# A nanobody against a Chloroflexota DNA-binding protein

The starting design is a nanobody (VHH) that the model cannot place with confidence on its target, a DNA-binding protein from Chloroflexota. All structures here are predictions, and every effect on binding is judged from them rather than measured.

Target: MNKNADPLAWATLAEEDYLLARLALSQEKPLQYGVCFHAQQCAEKYLKAILALQGKAFPKTHDLLALSDLCQQSGVIVPISADRLDRLSAYAVQVRYPGEEPTLEETQDAIEIAQATRRFVREFVGLY

Starting nanobody: EVQLVESGGGTVQPGGSLRLSCEVSGTGTILLIGGWDRQAPGKQRELVATILSSGRTVYADSVKGRFAISRDKDKNTVYLEMNNLKPEDTAVYYCDVFYYDSSRQVLGDSWGQGTQVTVSS

Co-folded model of the target and the binder:
């Protein structure tokens, strides 16, 4: 299990992923997998910031629901539904074949889930 | 408590240049990520350029090769050098920063009131 002592470091890396997702979305021809990848990374790293703040160790994982469950075990209820977190995890690992890329609707969904996670975690971490 | 002072906007002819600056104030404020967004009339706000905590820079395709973002960590200031300006660059430009307030031990973000850039003949 990873030993992670610095919530600020996780939040900074998460914020970088958020900005990269926004950049990928803002292109004239949006880079939909790039948006989804960085949106997932943003949410993942923000959840890890909570775990680091709570002093809870966590495995290397990209499974957002698993990280949210660990947050709950530490006493922090993440107000993002299991369905939304599972969708975002899936978007980030999908599609190795032409024609199976995320749709623009799925891409927008991904960044909205990341935004909701970001908003929650930043308020939580700001208490410290 | 954190304040942003944006400057450098104005009106220029096509092909002209401007340099925007954004000074981030506040004792103990550490600038982690700096950036510029813009919003043209009737359009959504879009990211223009970002300088990451590592110093890596990223740009929207529409400005790549023409704009350059930089920062001065000692002055907590982010700059956007805009060259070869085009009418489609006309917009309000917003400084958008992510910072750590070491005195309060909190993360924050802030954006400016915006500075108008107008490119017209």
């Amino acid at each position: 299990m990873n030993k992670n002592a610095d919530p600020l470091a996780w939040a900074t890396l998460a914020e970088e992923d958020y900005l990269l997702a926004r950049l990928a979305l803002s292109q004239e021809k949006p880079l939909q997998y790039g948006v989804c990848f960085h949106a997932q990374q943003c949410a993942e790293k923000y959840l890890k910031a909570i775990l680091a703040l709570q002093g809870k160790a966590f495995p290397k994982t990209h499974d957002l629901l698993a990280l949210s469950d660990l947050c709950q075990q530490s006493g922090v209820i993440v107000p993002i539904s299991a369905d939304r977190l599972d969708r975002l995890s899936a978007y980030a690992v999908q599609v190795r074949y032409p024609g199976e890329e995320p749709t623009l609707e799925e891409t927008q969904d991904a960044i909205e889930i990341a935004q909701a996670t970001r908003r929650f975690v930043r308020e939580f971490v700001g208490l410290y | 408590e954190v304040q942003l002072v944006e400057s450098g906007g104005g009106t220029v002819q096509p092909g002209g240049s401007l340099r925007l600056s954004c000074e981030v104030s506040g004792t103990g404020t550490i600038l982690l990520i700096g950036g510029w967004d813009r919003q043209a009339p009737g359009k959504q706000r879009e990211l223009v350029a970002t300088i990451l905590s590592s110093g890596r820079t990223v740009y929207a395709d529409s400005v790549k090769g023409r704009f350059a973002i930089s920062r001065d960590k000692d002055k907590n200031t982010v700059y956007l050098e805009m060259n070869n300006l085009k009418p489609e660059d006309t917009a309000v430009y917003y400084c958008d920063v992510f910072y750590y307030d070491s005195s309060r031990q909190v993360l924050g973000d802030s954006w400016g009131q915006g500075t108008q850039v107008t490119v017209s003949s």

Residues are numbered sequentially along each chain, not by an antibody scheme. Mutations are always in the nanobody, and each candidate is built on and compared with the incumbent, the best design so far.

## CDR2 and CDR3

What does S53R do in CDR2, where the serine has no reliable contacts? The candidate ranks lower than the start. It too lacks a dependable pose, so no contact explains the drop.

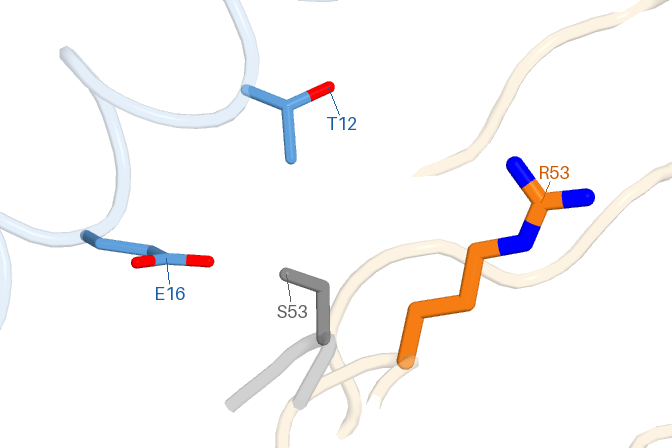
S53R near target T12 and E16, with the old side chain in gray, the new one in orange and target residues in blue. Throughout, dashed lines are the polar contacts of just the one model drawn; the text follows the consensus of the predictions, so the two can differ.

How does V58I/F98L fare, enlarging a CDR2 residue and shrinking a CDR3 one, neither with a known partner? The calculation disfavors it. The placement stays uncertain, and the two effects cannot be separated.

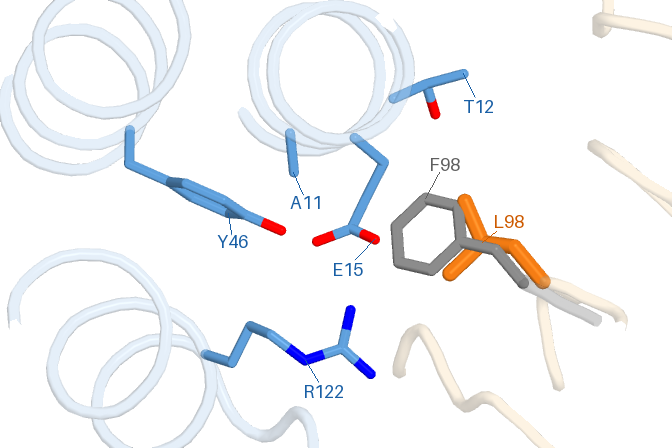
F98L with target A11, T12, E15, Y46 and R122.

What about Y59F/F98L, which instead pairs the leucine with removing a hydroxyl from an equally unplaced CDR2 tyrosine? This is inferior by the score, again without a trustworthy pose. F98L is common to both pairs, which raises suspicion without proving anything.

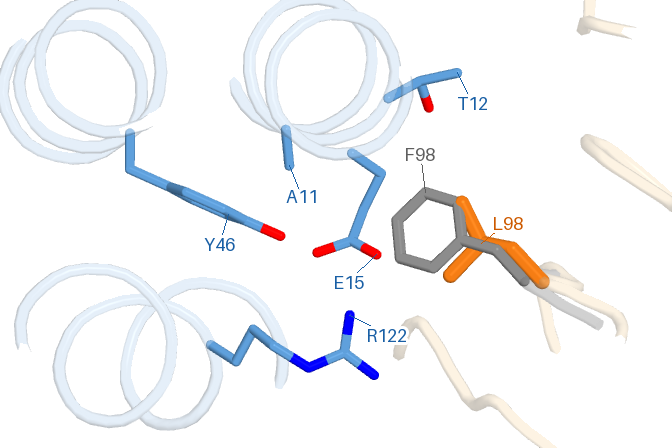
F98L among target A11, T12, E15, Y46 and R122.

What comes of L52K/Q105M, which adds a charge to CDR2 and a nonpolar chain to CDR3 at sites with no established contacts? By the model, it is less likely to bind. No clear interface emerges to say why, and the start remains the incumbent.

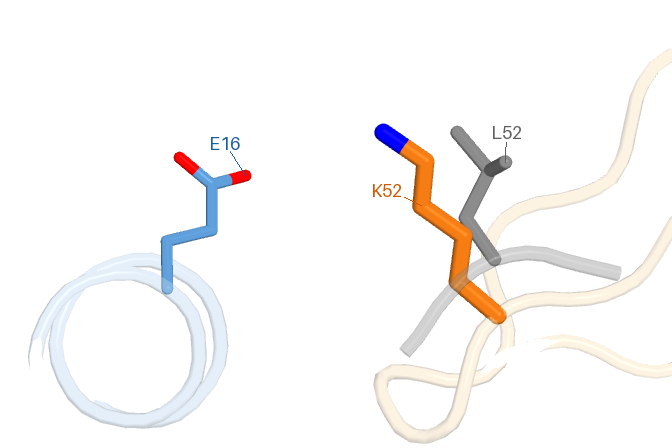
L52K near target E16, with the old binder laid onto the new pose.

## CDR3 and CDR1

What happens with Q105R/D109N, which replaces two CDR3 residues that have no defined partners and makes the loop more positive? The candidate is predicted to bind more tightly and becomes the incumbent.

A confident pose now appears. Nanobody R105 hydrogen-bonds to the backbone of the target's terminal Y128, and N109 to the target's R118 and R122. These bonds may anchor the loop, though neither mutation can be credited alone. Simple charge pairing is not the explanation at 109, since aspartate would seem the natural partner for arginines.

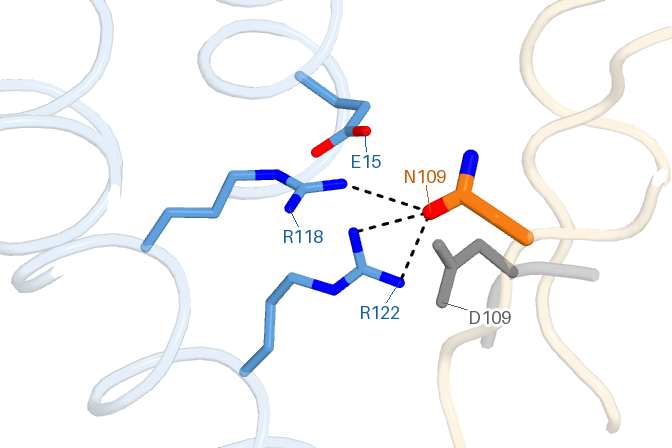
D109N with target E15, R118 and R122.

What is the effect of I33M/L107F, given that I33 in CDR1 lies against target T12, E15, E16 and L19, and L107 in CDR3 against target L8? The candidate ranks far lower, and the pose becomes unreliable. Both replacements are hydrophobic, so shape is the likelier problem: flexible methionine may fit less well than branched isoleucine, or the phenyl ring may crowd its site.

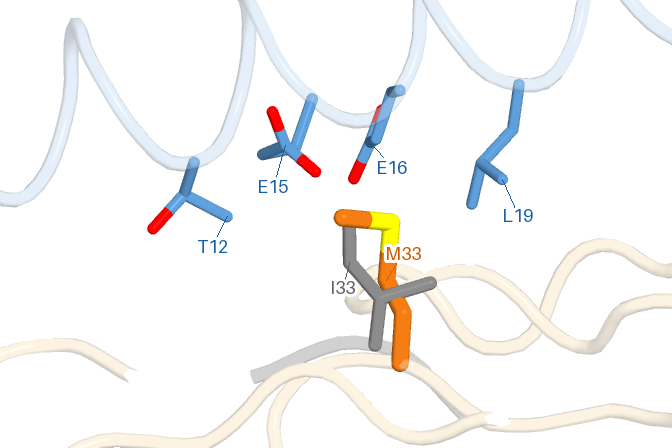
I33M with target T12, E15, E16 and L19.

How does F98L behave alone, now that the ring is seen resting on target T12, E15 and R122? Predicted binding is weaker, and the model no longer settles on a placement. A broad ring probably covers the nonpolar stems of these polar side chains better than leucine can. All the candidates with F98L have ranked lower.

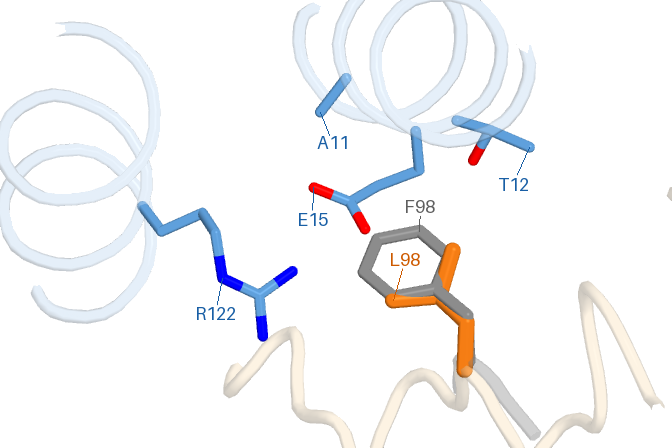
F98L beside target A11, T12, E15 and R122.

And L107E, which puts an acid in place of the leucine touching target L8? The calculation strongly disfavors it, and no dependable pose survives. A carboxylate is probably costly to shield from water beside a hydrophobic patch.

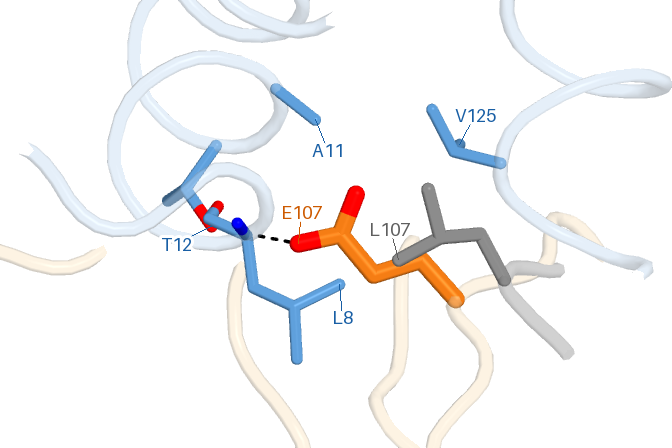
L107E with target L8, A11, T12 and V125.

## CDR2 and the CDR3 contacts at L8 and Y128

What does L52F change in CDR2, where the leucine leans on target E16? It is superior by the score and is carried forward. The ring keeps E16 and also reaches target L20, plausibly covering more of the helix's hydrophobic surface. Elsewhere, nanobody L107 gains contact with target V125, while F98 loses its contact with target T12.

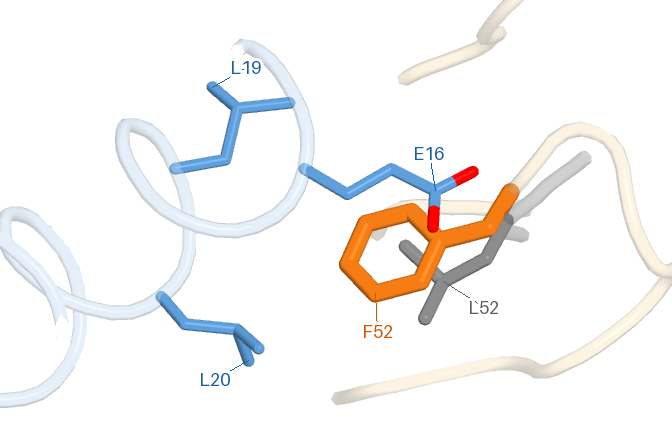
L52F with target E16, L19 and L20.

How does Y59L/R105F compare, when Y59 only grazes target L23 and R105 lies against target Y128? It is predicted to bind more weakly. L59 still grazes L23, but F105 finds no lasting partner. The lost contact with Y128 is the likelier cause, although the pair does not isolate it.

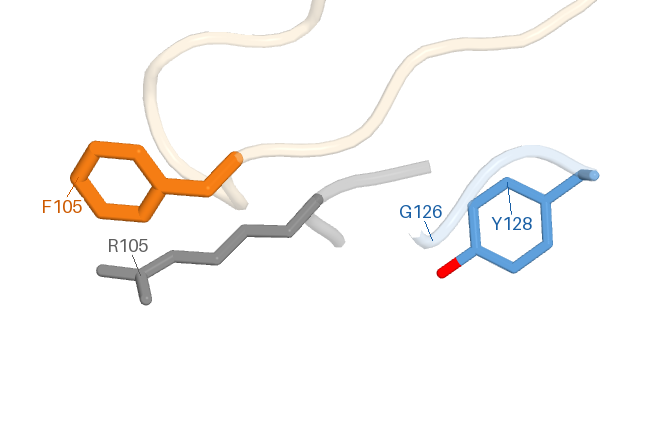
R105F near target G126 and Y128.

What follows from S53D/V58A in CDR2, where S53 hydrogen-bonds to target E16 through both backbone and side chain, and V58 sits on target L20 and L23? The calculation favors the pair, making it the new incumbent.

D53 keeps only the backbone bond, and A58 just brushes the two leucines. However, framework L47 now meets target L19 and L23, and framework D61 makes a backbone hydrogen bond to target Q27, while L107 leaves target V125. The local changes, including an acid beside an acid, do not explain the gain. Perhaps the smaller residue at 58 lets the framework settle closer.

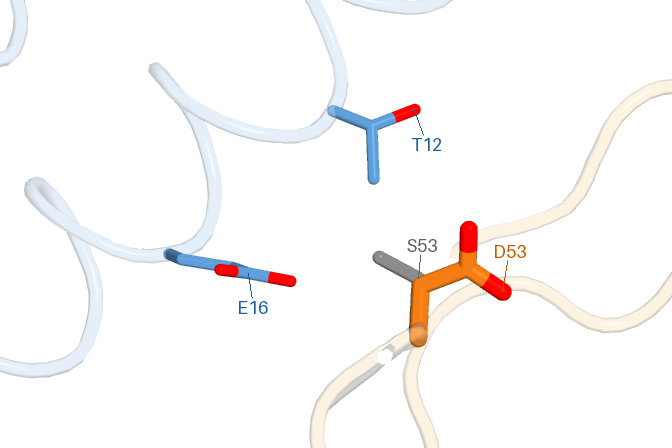
S53D with target T12 and E16.

What difference does Y100F make to the CDR3 tyrosine that rests on target L8? The rank is essentially unchanged, and the incumbent stays. Phenylalanine makes the same contact, suggesting that the hydroxyl contributes little.

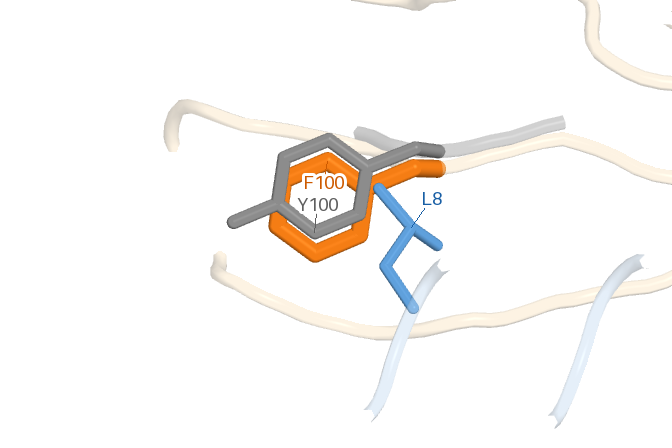
Y100F beside target L8.

Where does F52N lead, putting a small amide in place of the ring that now spans target E16, L19 and L20? The model finds this candidate much less likely to bind. N52 touches E16 and hydrogen-bonds to it, but reaches neither leucine, and nanobody D53 loses its backbone bond to E16. Phenylalanine ranks above both leucine and asparagine here, so broad hydrophobic coverage seems worth more than a new polar bond.

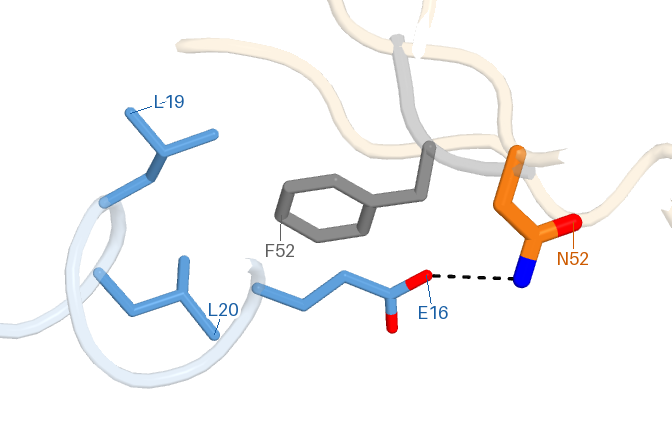
F52N with target E16, L19 and L20.

## Around L19, L23 and the target's C-terminal end

What does R105K/G108L do in CDR3, where R105 at this stage only skims target G126 and Y128, and G108 skims target R122? It ranks lower. The replacements make the same faint contacts, which leaves the drop unexplained. The loop may depend on glycine's backbone freedom or on arginine's broader hydrogen-bonding group.

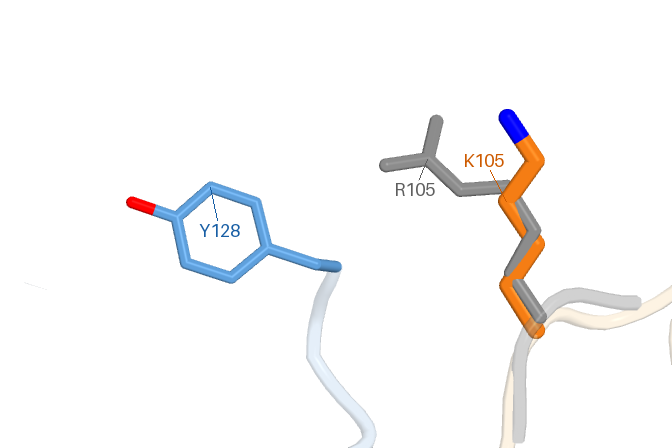
R105K near target Y128.

What about Y59L by itself, at the tyrosine that grazes target L23? Predicted binding is about the same, so the incumbent is kept. Leucine touches L23 just as lightly. This tolerance points to R105F as the costly half of the earlier pair, though the background has since changed.

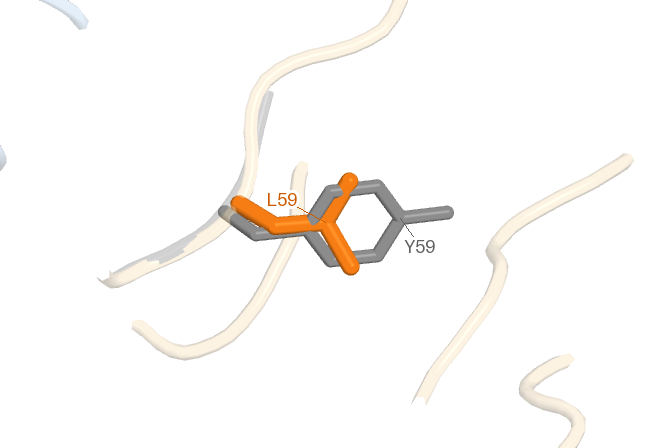
Y59L, with no target residue close enough to be drawn.

How does G34W/D96E fare, when G34 in CDR1 has no persistent target contact and D96 in CDR3 only brushes target R22? The candidate is predicted to bind more tightly and takes over as incumbent.

Neither new side chain holds a steady contact with the target. Nanobody D61 also loses its backbone bond to target Q27, and L107 its packing on target L8. The contacts therefore do not account for the gain. Tryptophan might brace the nanobody's own loops, but that is conjecture.

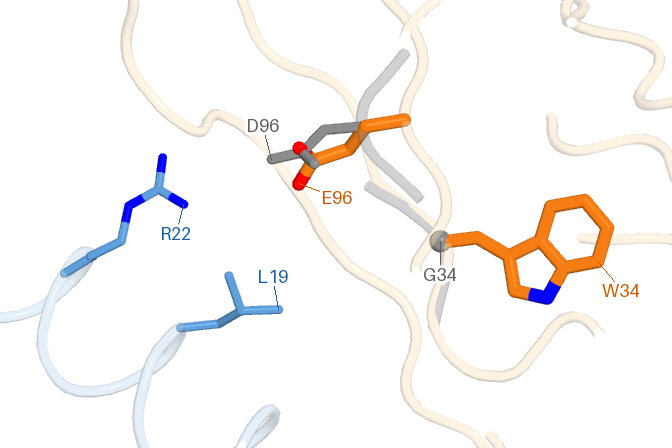
D96E and G34W with target L19 and R22.

What results from F98R/Y100L, which replaces the CDR3 ring on target T12, E15 and R122 along with the one on target L8? It is far inferior by the score, and the pose is no longer reliable. Arginine could pair with E15 but may be repelled by R122, and leucine offers L8 less surface. Either change could be responsible, though the result agrees with the earlier preference for F98.

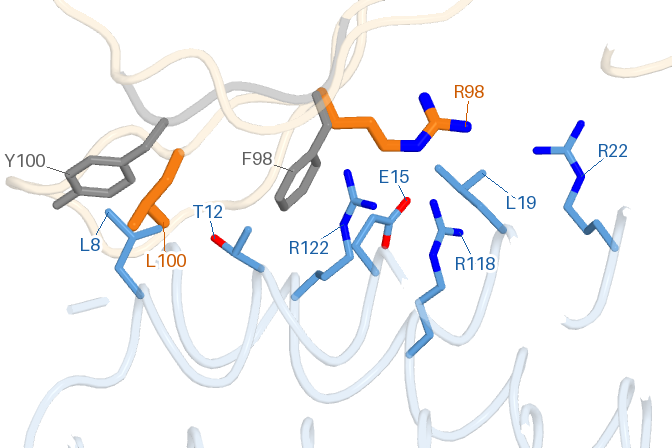
F98R and Y100L with target L8, T12, E15, L19, R22, R118 and R122, the variant laid onto the earlier design's pose.

What is the effect of T50S/G108Y, where T50 in CDR2 lightly touches target L19 and G108 lightly touches target R122? The calculation disfavors it. Both contacts remain marginal and offer no explanation. Both candidates with a bulky residue at 108 rank lower, hinting that glycine suits the loop, but each carries a second mutation.

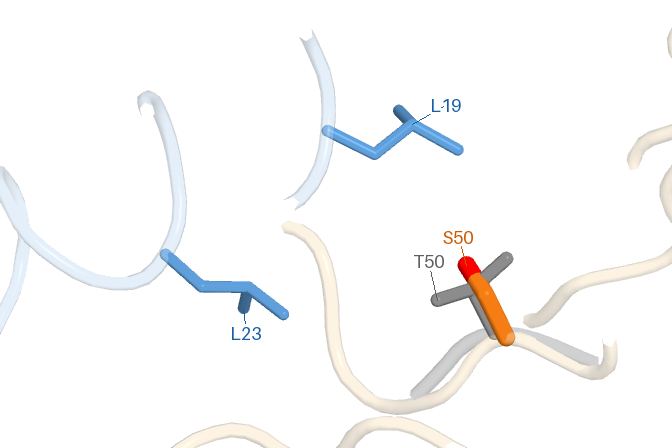
T50S with target L19 and L23.

## The whole interface

The best design carries G34W/L52F/S53D/V58A/D96E/Q105R/D109N. It ranks far higher than the start, and its predicted interface is moderately confident.

Final nanobody: EVQLVESGGGTVQPGGSLRLSCEVSGTGTILLIWGWDRQAPGKQRELVATIFDSGRTAYADSVKGRFAISRDKDKNTVYLEMNNLKPEDTAVYYCEVFYYDSSRRVLGNSWGQGTQVTVSS

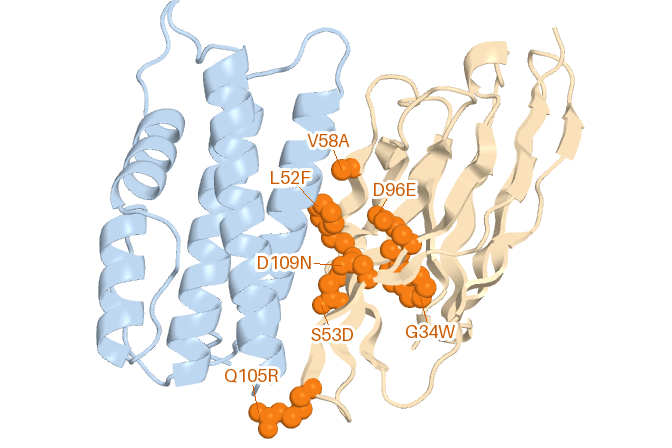
The final complex, with the target in pale blue, the binder in pale orange and side chains that differ from the start as orange spheres.

What does this target want from a binder? The predictions favor hydrophobic cover along its helix from L8 to L23. Nanobody L32 and Y100 meet target L8, with phenylalanine serving about as well at 100. Branched I33 lies across target T12, E15, E16 and L19, and framework L47 covers target L19 and L23. The clearest preferences are for phenylalanine at 52, over target E16, L19 and L20, and at 98, over target T12, E15 and R122.

Polar residues complete the modelled interface. The backbone of nanobody D53 bonds to target E16, and D61 rests against target Q27. Arginine at 105 packs against target Y128 and bonds to its backbone, while asparagine at 109 bonds to target R122. A58, W34 and E96 arrived in favored pairs, but their individual roles are unresolved.

The predictions argue against shrinking the rings at 52 and 98, making 52 polar, or placing an acid at 107. With less certainty, because the mutations came in pairs, they also discourage replacing I33 or R105 and adding bulk at 108.